# Mutating a minibinder against a Mobiluncus metallo-endopeptidase

The target was an ImmA/IrrE family metallo-endopeptidase from Mobiluncus, possibly a single domain of it.

Target sequence: MVFLKGSDSRERLTFTLAHELGHIILNHSCSNESYVREEQEANFFASYLLMPDIIARILFSPVSPQDVMGFCGVTASCAWEMCRRINRVYKGKYEIKDYEFRIIEAFFIQENLKAKNRLDLREIS

Starting binder: PSKEEALRRLRERGFEKGDPPADAIKEAIEKDYTIEEAGKLFRSRGFSPLNILATALVFLEATQ

Co-folded model of the target and the binder:
Amino acid sequence: MVFLKGSDSRERLTFTLAHELGHIILNHSCSNESYVREEQEANFFASYLLMPDIIARILFSPVSPQDVMGFCGVTASCAWEMCRRINRVYKGKYEIKDYEFRIIEAFFIQENLKAKNRLDLREIS
Amino acid sequence: PSKEEALRRLRERGFEKGDPPADAIKEAIEKDYTIEEAGKLFRSRGFSPLNILATALVFLEATQ
């Protein structure tokens, strides 16, 4: 069961939902012995889910906290932490993995839906 | 794959000379761009995030 506070801001809810999904997907028990590790894993899961490395490489390279806030809809403090993961240095030709193609396809679908939703809102208003 | 093979794969997908996405992909292939460099090129051409992602998929499929 994902727990949500009704008063939480939209930006906090975005990361919180991704974090709780991380616990579910990673099969976390959330026991006292594993709590710190599991929270760190869920945080990383949420960070990667909202801005996968390949998406950041394609759209932003380099990425700023403002880019993350605008694209992902998260708080400034969350965006700063996500940027630490994303802006790691690397060299050489990048070999894309099969799952990264799926990620790009998923984000393409998501961006297409955002474009349709913006058009619909303009027509209604 | 070689630059020649990547360009052959691009042509097989039906892209035509003069189309802005096709021209950008050809440039990225010819210059042996990384995905980061290709993305920067696509942004410099004014492509929307939607078009950048679509163009990047075609580029990666041709060059991987």
């Amino acid at each position: 069961m994902v727990f949500l506070k009704g008063s939480d801001s939209r930006e906090r809810l975005t990361f919180t939902l991704a974090h709780e999904l991380g616990h579910i997907i990673l099969n976390h028990s959330c026991s006292n012995e594993s709590y710190v590790r599991e929270e760190q894993e869920a945080n990383f899961f949420a960070s990667y889910l909202l801005m996968p490395d390949i998406i950041a490489r394609i759209l932003f390279s380099p990425v700023s906290p403002q880019d993350v806030m605008g694209f992902c809809g998260v708080t400034a403090s969350c965006a700063w932490e996500m940027c630490r993961r994303i802006n790691r240095v690397y060299k050489g030709k990048y070999e894309i993995k099969d799952y990264e193609f799926r990620i790009i396809e998923a984000f393409f679908i998501q961006e297409n839906l955002k474009a349709k939703n913006r058009l619909d809102l303009r027509e209604i208003s | 794959p070689s630059k020649e093979e990547a360009l052959r794969r691009l042509r097989e997908r039906g892209f035509e000379k003069g189309d802005p996405p096709a021209d950008a992909i050809k440039e990225a292939i010819e210059k042996d761009y990384t995905i980061e460099e290709a993305g920067k090129l696509f942004r410099s051409r004014g492509f929307s995030p939607l078009n950048i992602l679509a163009t990047a998929l075609v580029f990666l499929e041709a060059t991987q």

All structures and outcomes here are model predictions, and experiments might show otherwise.

## 1. L50A/E61I

Both positions lay in the binder's fourth helix, where Leu50 rested on the target's Phe108, Glu111 and Asn112 and Glu61 only grazed Phe101. The variant came out ahead in the prediction and became the parent sequence.

Ala50 kept the same partners, while Ile61 settled against Phe101, plausibly a better match for that ring than a carboxylate. Binder Pro49 also gained Glu111, and Leu53 gained Ile58 and Ile104. Either mutation could have been responsible.

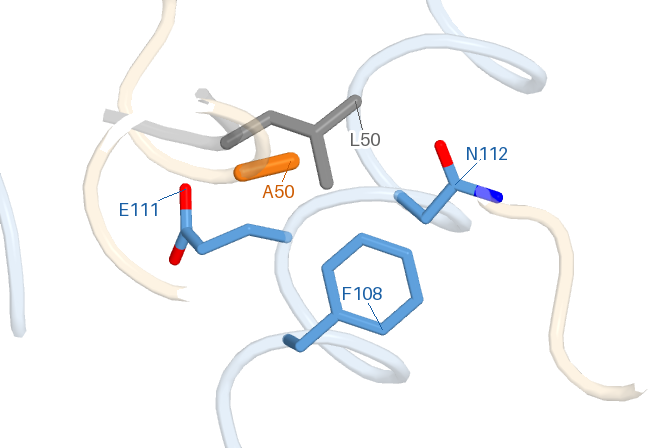
L50A beside Phe108, Glu111 and Asn112, with the old side chain gray, the new one orange and target residues blue. Each close-up shows one of several predicted models, with close polar atoms joined by dashes; a bond that most other predictions lack is treated as absent in the text.

## 2. E36D/P49I/A62V

Glu36, in the third helix, formed a salt bridge with target Arg57 and leaned on Ser61. Pro49 touched Glu111, and Ala62 had no lasting partner. The prediction put this variant ahead, and all three mutations were carried forward.

Asp36 preserved the salt bridge, and Val62 remained uninvolved. Ile49 additionally reached Leu59, a hydrophobic contact that may have helped, though it was not tested alone.

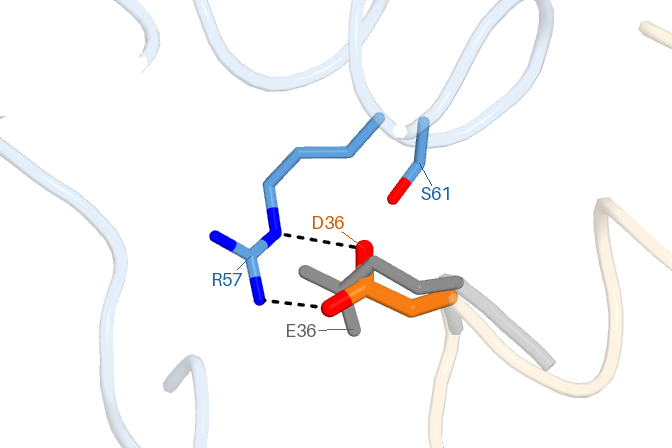
E36D beside target Arg57 and Ser61.

## 3. I35S/R43E/A56K

Ile35 lay against target Ile54, Ile58 and Tyr94, and Ala56 against Ile58. Arg43 hydrogen-bonded to the backbone of Ile58, Leu59 and Ser61 and contacted Leu59 and Phe60. The variant fell far behind, with no reliable predicted placement.

Glutamate cannot replace arginine as a donor to backbone carbonyls, and serine and lysine brought polarity to a hydrophobic surface. Any of these could have hurt.

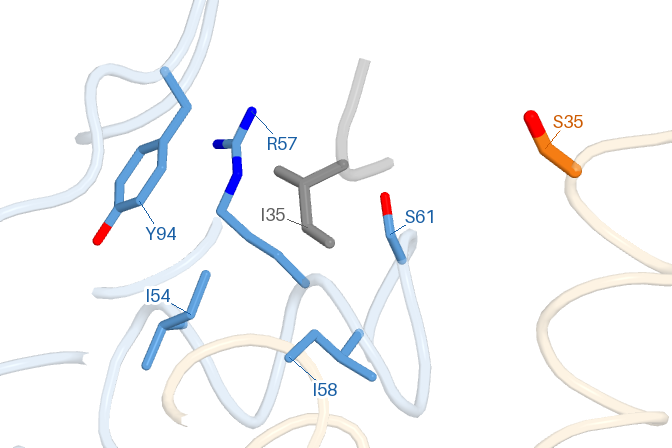
I35S on the parent's pose, near target Ile54, Ile58 and Tyr94.

## 4. I49Q/L53F/L60H

Ile49 touched target Leu59 and Glu111; Leu53 sat among Leu59, Ile104, Phe107 and Phe108; Leu60 covered Ile96 and Phe101. In the prediction, the variant trailed badly and found no convincing pose.

Two hydrophobic side chains had become polar, and a rigid ring may have crowded the site around position 53.

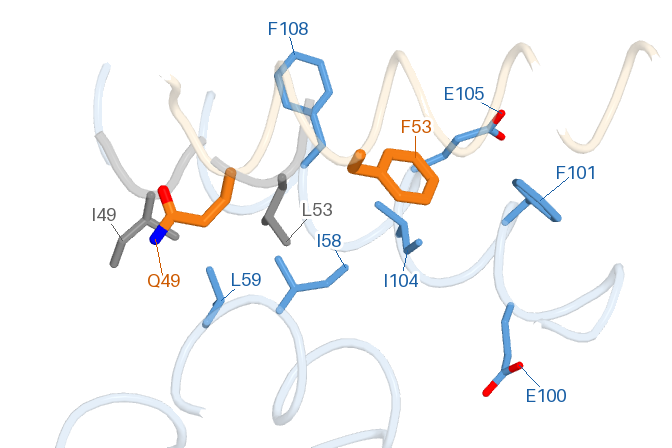
L53F and I49Q on the parent's pose, near target Leu59, Ile104 and Phe108.

## 5. A50L

Ala50 contacted target Phe108 and Glu111. Restoring the original leucine left the variant far behind in the prediction, without a dependable binding mode.

The starting binder had accommodated leucine, so the preference for alanine apparently depended on the intervening mutations, perhaps the neighboring Ile49.

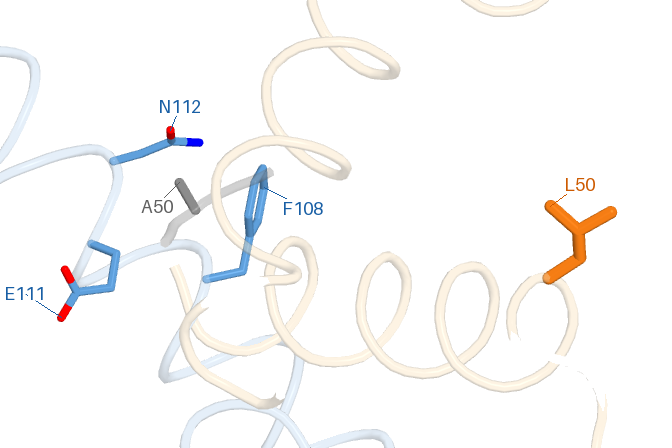
A50L on the parent's pose, beside target Phe108, Glu111 and Asn112.

## 6. I35V

Ile35 nestled against target Ile54, Ile58 and Tyr94. Although valine is only one carbon smaller, the variant came out far behind.

The modelled binder shifted, Val35 met target Ile25 instead, and Arg43 lost Phe60. Isoleucine's extra reach may have helped hold the original position.

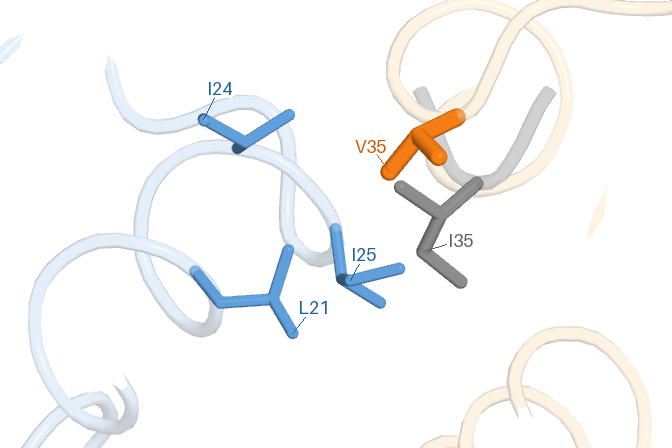
I35V with the old binder laid onto the new pose, near target Leu21, Ile24 and Ile25.

## 7. A50S/L60Y

Ala50 faced target Phe108 and Glu111, while Leu60 lay on Ile96 and Phe101. The prediction placed this pair far behind the parent sequence and offered no trustworthy complex.

Both mutations added hydroxyl groups near nonpolar surfaces, and tyrosine added bulk, but their effects could not be separated.

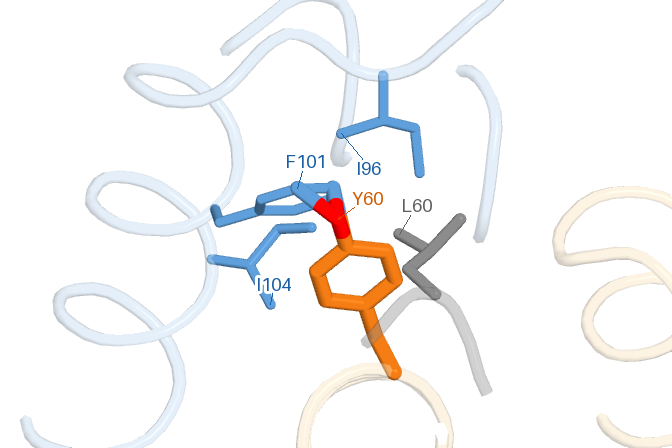
L60Y near target Ile96, Phe101 and Ile104.

## 8. A56F

The methyl group of Ala56 met target Ile58. With phenylalanine there, the variant ended up far behind in the prediction.

Phe56 still touched Ile58, and Ile35 gained Ile96, but Arg43 lost its hydrogen bond to the Leu59 backbone. The ring probably needed more room than this close approach allowed.

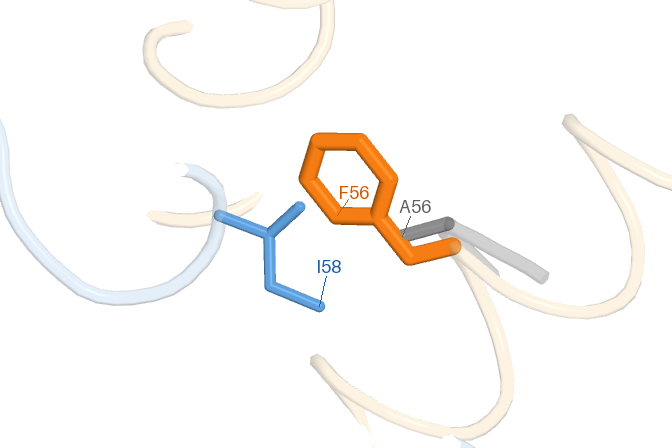
A56F against target Ile58.

## 9. I52F/A56I/L60F

Ile52 contacted target Leu59, Ala56 contacted Ile58, and Leu60 contacted Ile96 and Phe101. This variant lagged far behind, and its predicted placement was unreliable.

All three replacements were hydrophobic but larger, suggesting that fit mattered more than added nonpolar surface.

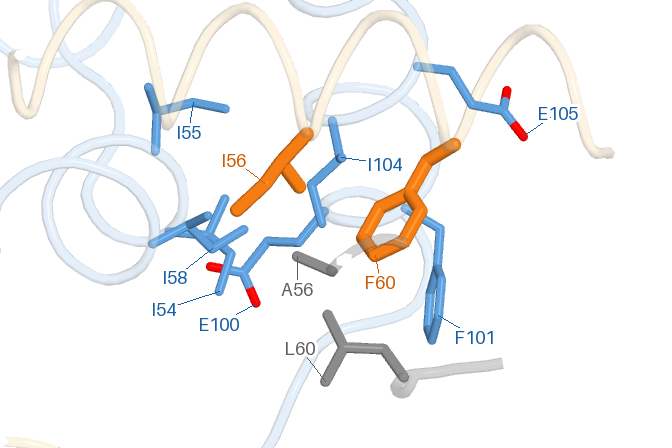
L60F and A56I on the parent's pose, near target Ile58, Phe101 and Ile104.

## 10. A54K

Ala54, in the fourth helix, touched target Phe108. Lysine came out ahead in the prediction, and this variant became the parent sequence.

Lys54 kept the Phe108 contact, and binder Leu57 gained Glu105. Lysine's hydrocarbon stem can lie along a ring while its charge stays in water, which may explain the gain; no new salt bridge appeared.

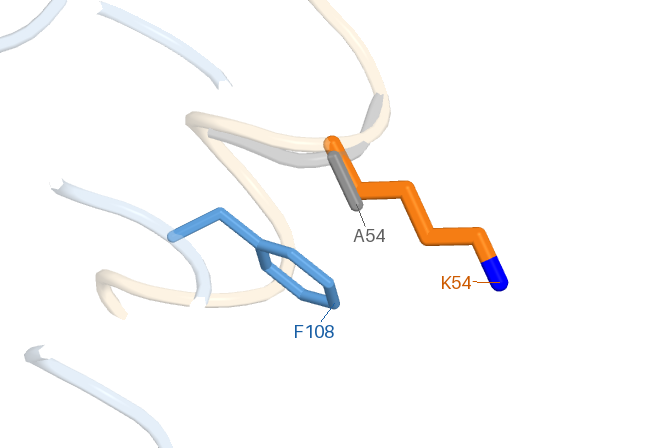
A54K beside target Phe108.

## 11. L53Y/L57A/Q64M

Leu53 touched target Leu59, Phe107 and Phe108; Leu57 touched Phe101, Ile104 and Glu105; the terminal Gln64 touched Phe101. The variant dropped far behind, with no credible modelled pose.

Tyrosine may have overfilled one site while alanine left a gap at the next. Methionine's contribution was unclear.

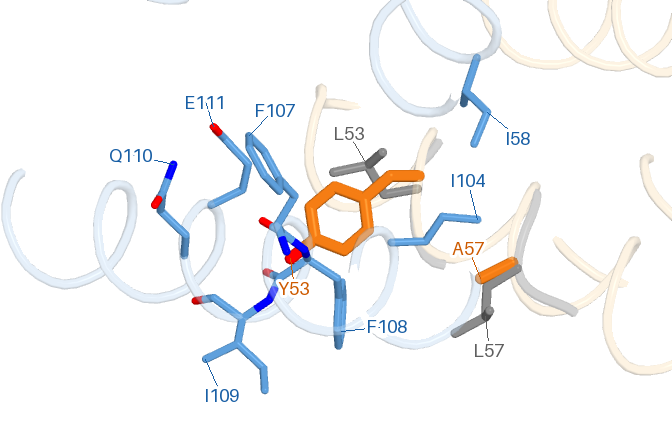
L53Y and L57A on the parent's pose, near target Ile104, Phe107 and Phe108.

## 12. D36E

Asp36 formed a salt bridge with target Arg57 and a hydrogen bond with Ser61. Glutamate came out roughly level in the prediction, so aspartate stayed.

Glu36 kept the salt bridge and traded the hydrogen bond for packing against Arg57 and Ser61. Either acid seemed to serve, suggesting that E36D had contributed little to the second variant's gain.

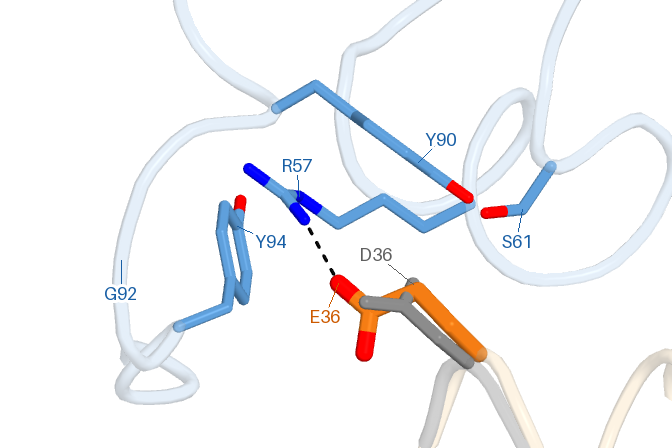
D36E near target Arg57 and Ser61.

## 13. T34Y/I49V/Q64Y

Thr34, in a loop, only brushed target Lys93. Ile49 reached Leu59, Phe71 and Glu111, and Gln64 met Phe101. The prediction left the variant far behind and could not place it with confidence.

Valine may have been too short to span those partners, though either tyrosine could also have interfered.

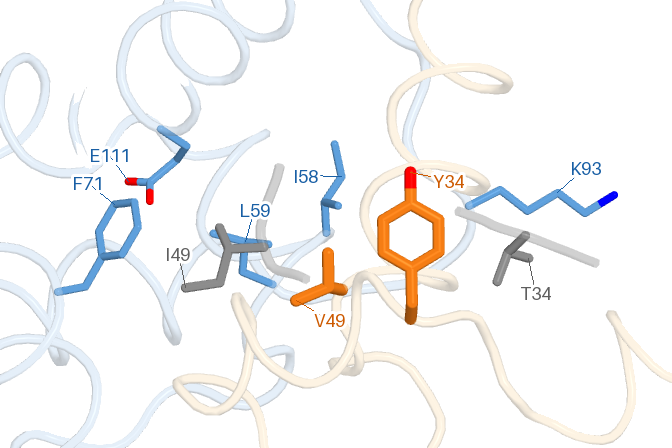
I49V and T34Y on the parent's pose, near target Leu59, Phe71, Lys93 and Glu111.

## 14. A50V

Ala50 still sat against target Phe108 and Glu111. Valine came out behind in the prediction, by a plain but not large margin.

Val50 kept both partners and added Asn112, so lost contacts did not explain the result. As with leucine, extra bulk may have fitted poorly, and valine also favors helices less than alanine does.

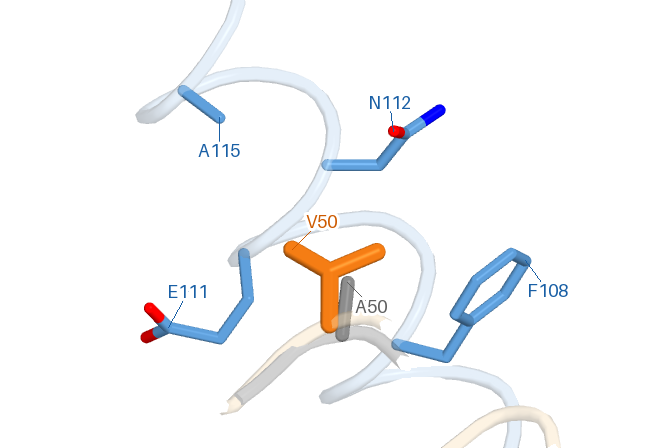
A50V beside target Phe108, Glu111 and Asn112.

## 15. T34E/A50T/I52V

Thr34 skimmed target Lys93, Ala50 met Phe108 and Glu111, and Ile52 rested on Leu59. Together the mutations put the variant far behind, with no well-defined predicted complex.

Threonine branches like valine and may have suited position 50 just as poorly, but the other mutations prevented a firm assignment.

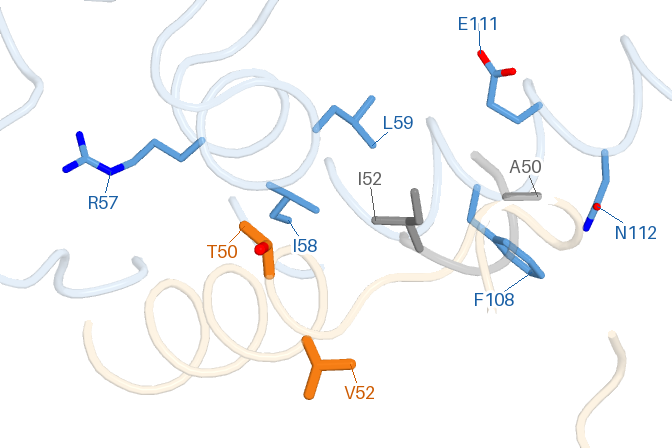
A50T and I52V on the parent's pose, near target Leu59, Phe108 and Glu111.

## 16. A50R/I52V

Ala50 bordered target Phe108 and Glu111, and Ile52 bordered Leu59. This variant came out far behind in the prediction.

Arg50 touched Phe108, Glu111 and Asn112 without forming a salt bridge. Val52 retained Leu59, but binder Leu57 lost Glu105. Bulk at 50 or reduced packing at 52 may have unsettled the helix's fit.

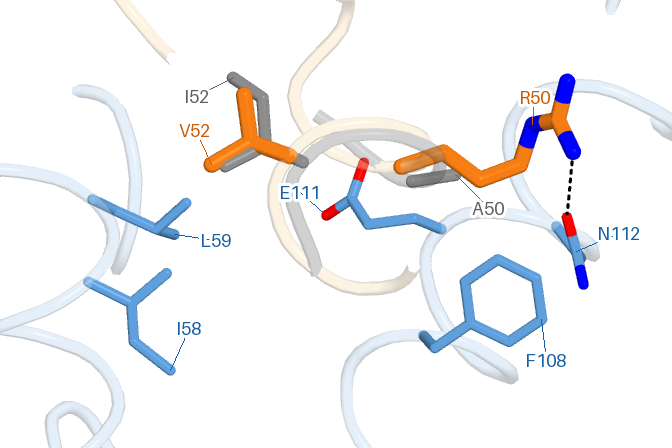
A50R and I52V near target Leu59, Phe108, Glu111 and Asn112.

## What the predictions favor

The best design was the tenth variant, carrying E36D/P49I/L50A/A54K/E61I/A62V. It came out far ahead of the starting binder, with a confidently predicted interface.

Final binder: PSKEEALRRLRERGFEKGDPPADAIKEAIEKDYTIDEAGKLFRSRGFSIANILKTALVFLIVTQ

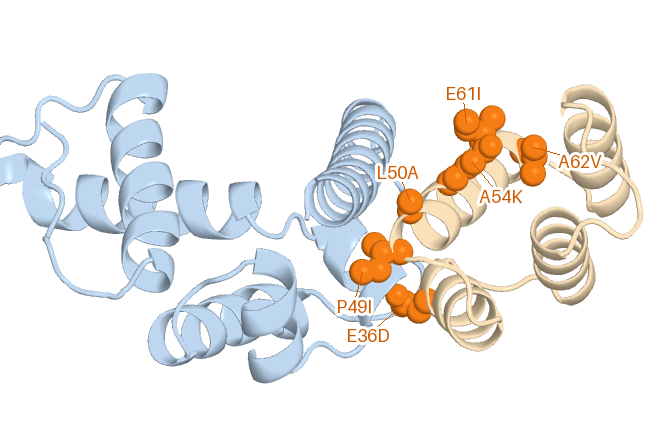
The final complex, with the target pale blue, the binder pale orange and side chains differing from the start shown as orange spheres.

The predictions favored a closely fitted, largely aliphatic face on the binder's fourth helix. Ile49, Ile52 and Leu53 gathered around target Leu59, with Leu53 also reaching Phe107 and Phe108, while Leu57, Leu60 and Ile61 surrounded Phe101. These residues were changed only in combinations, so their individual importance remained uncertain.

Single mutations gave firmer guidance, favoring isoleucine over valine at 35, alanine over larger residues at 50, alanine over phenylalanine at 56, and lysine over alanine at 54. On the third helix, either acid at 36 paired with target Arg57, and Arg43 supplied hydrogen bonds to the target's backbone.

The predictions argued against adding bulk at 50 or 56, shortening Ile35, and combining polar or aromatic replacements across the hydrophobic face.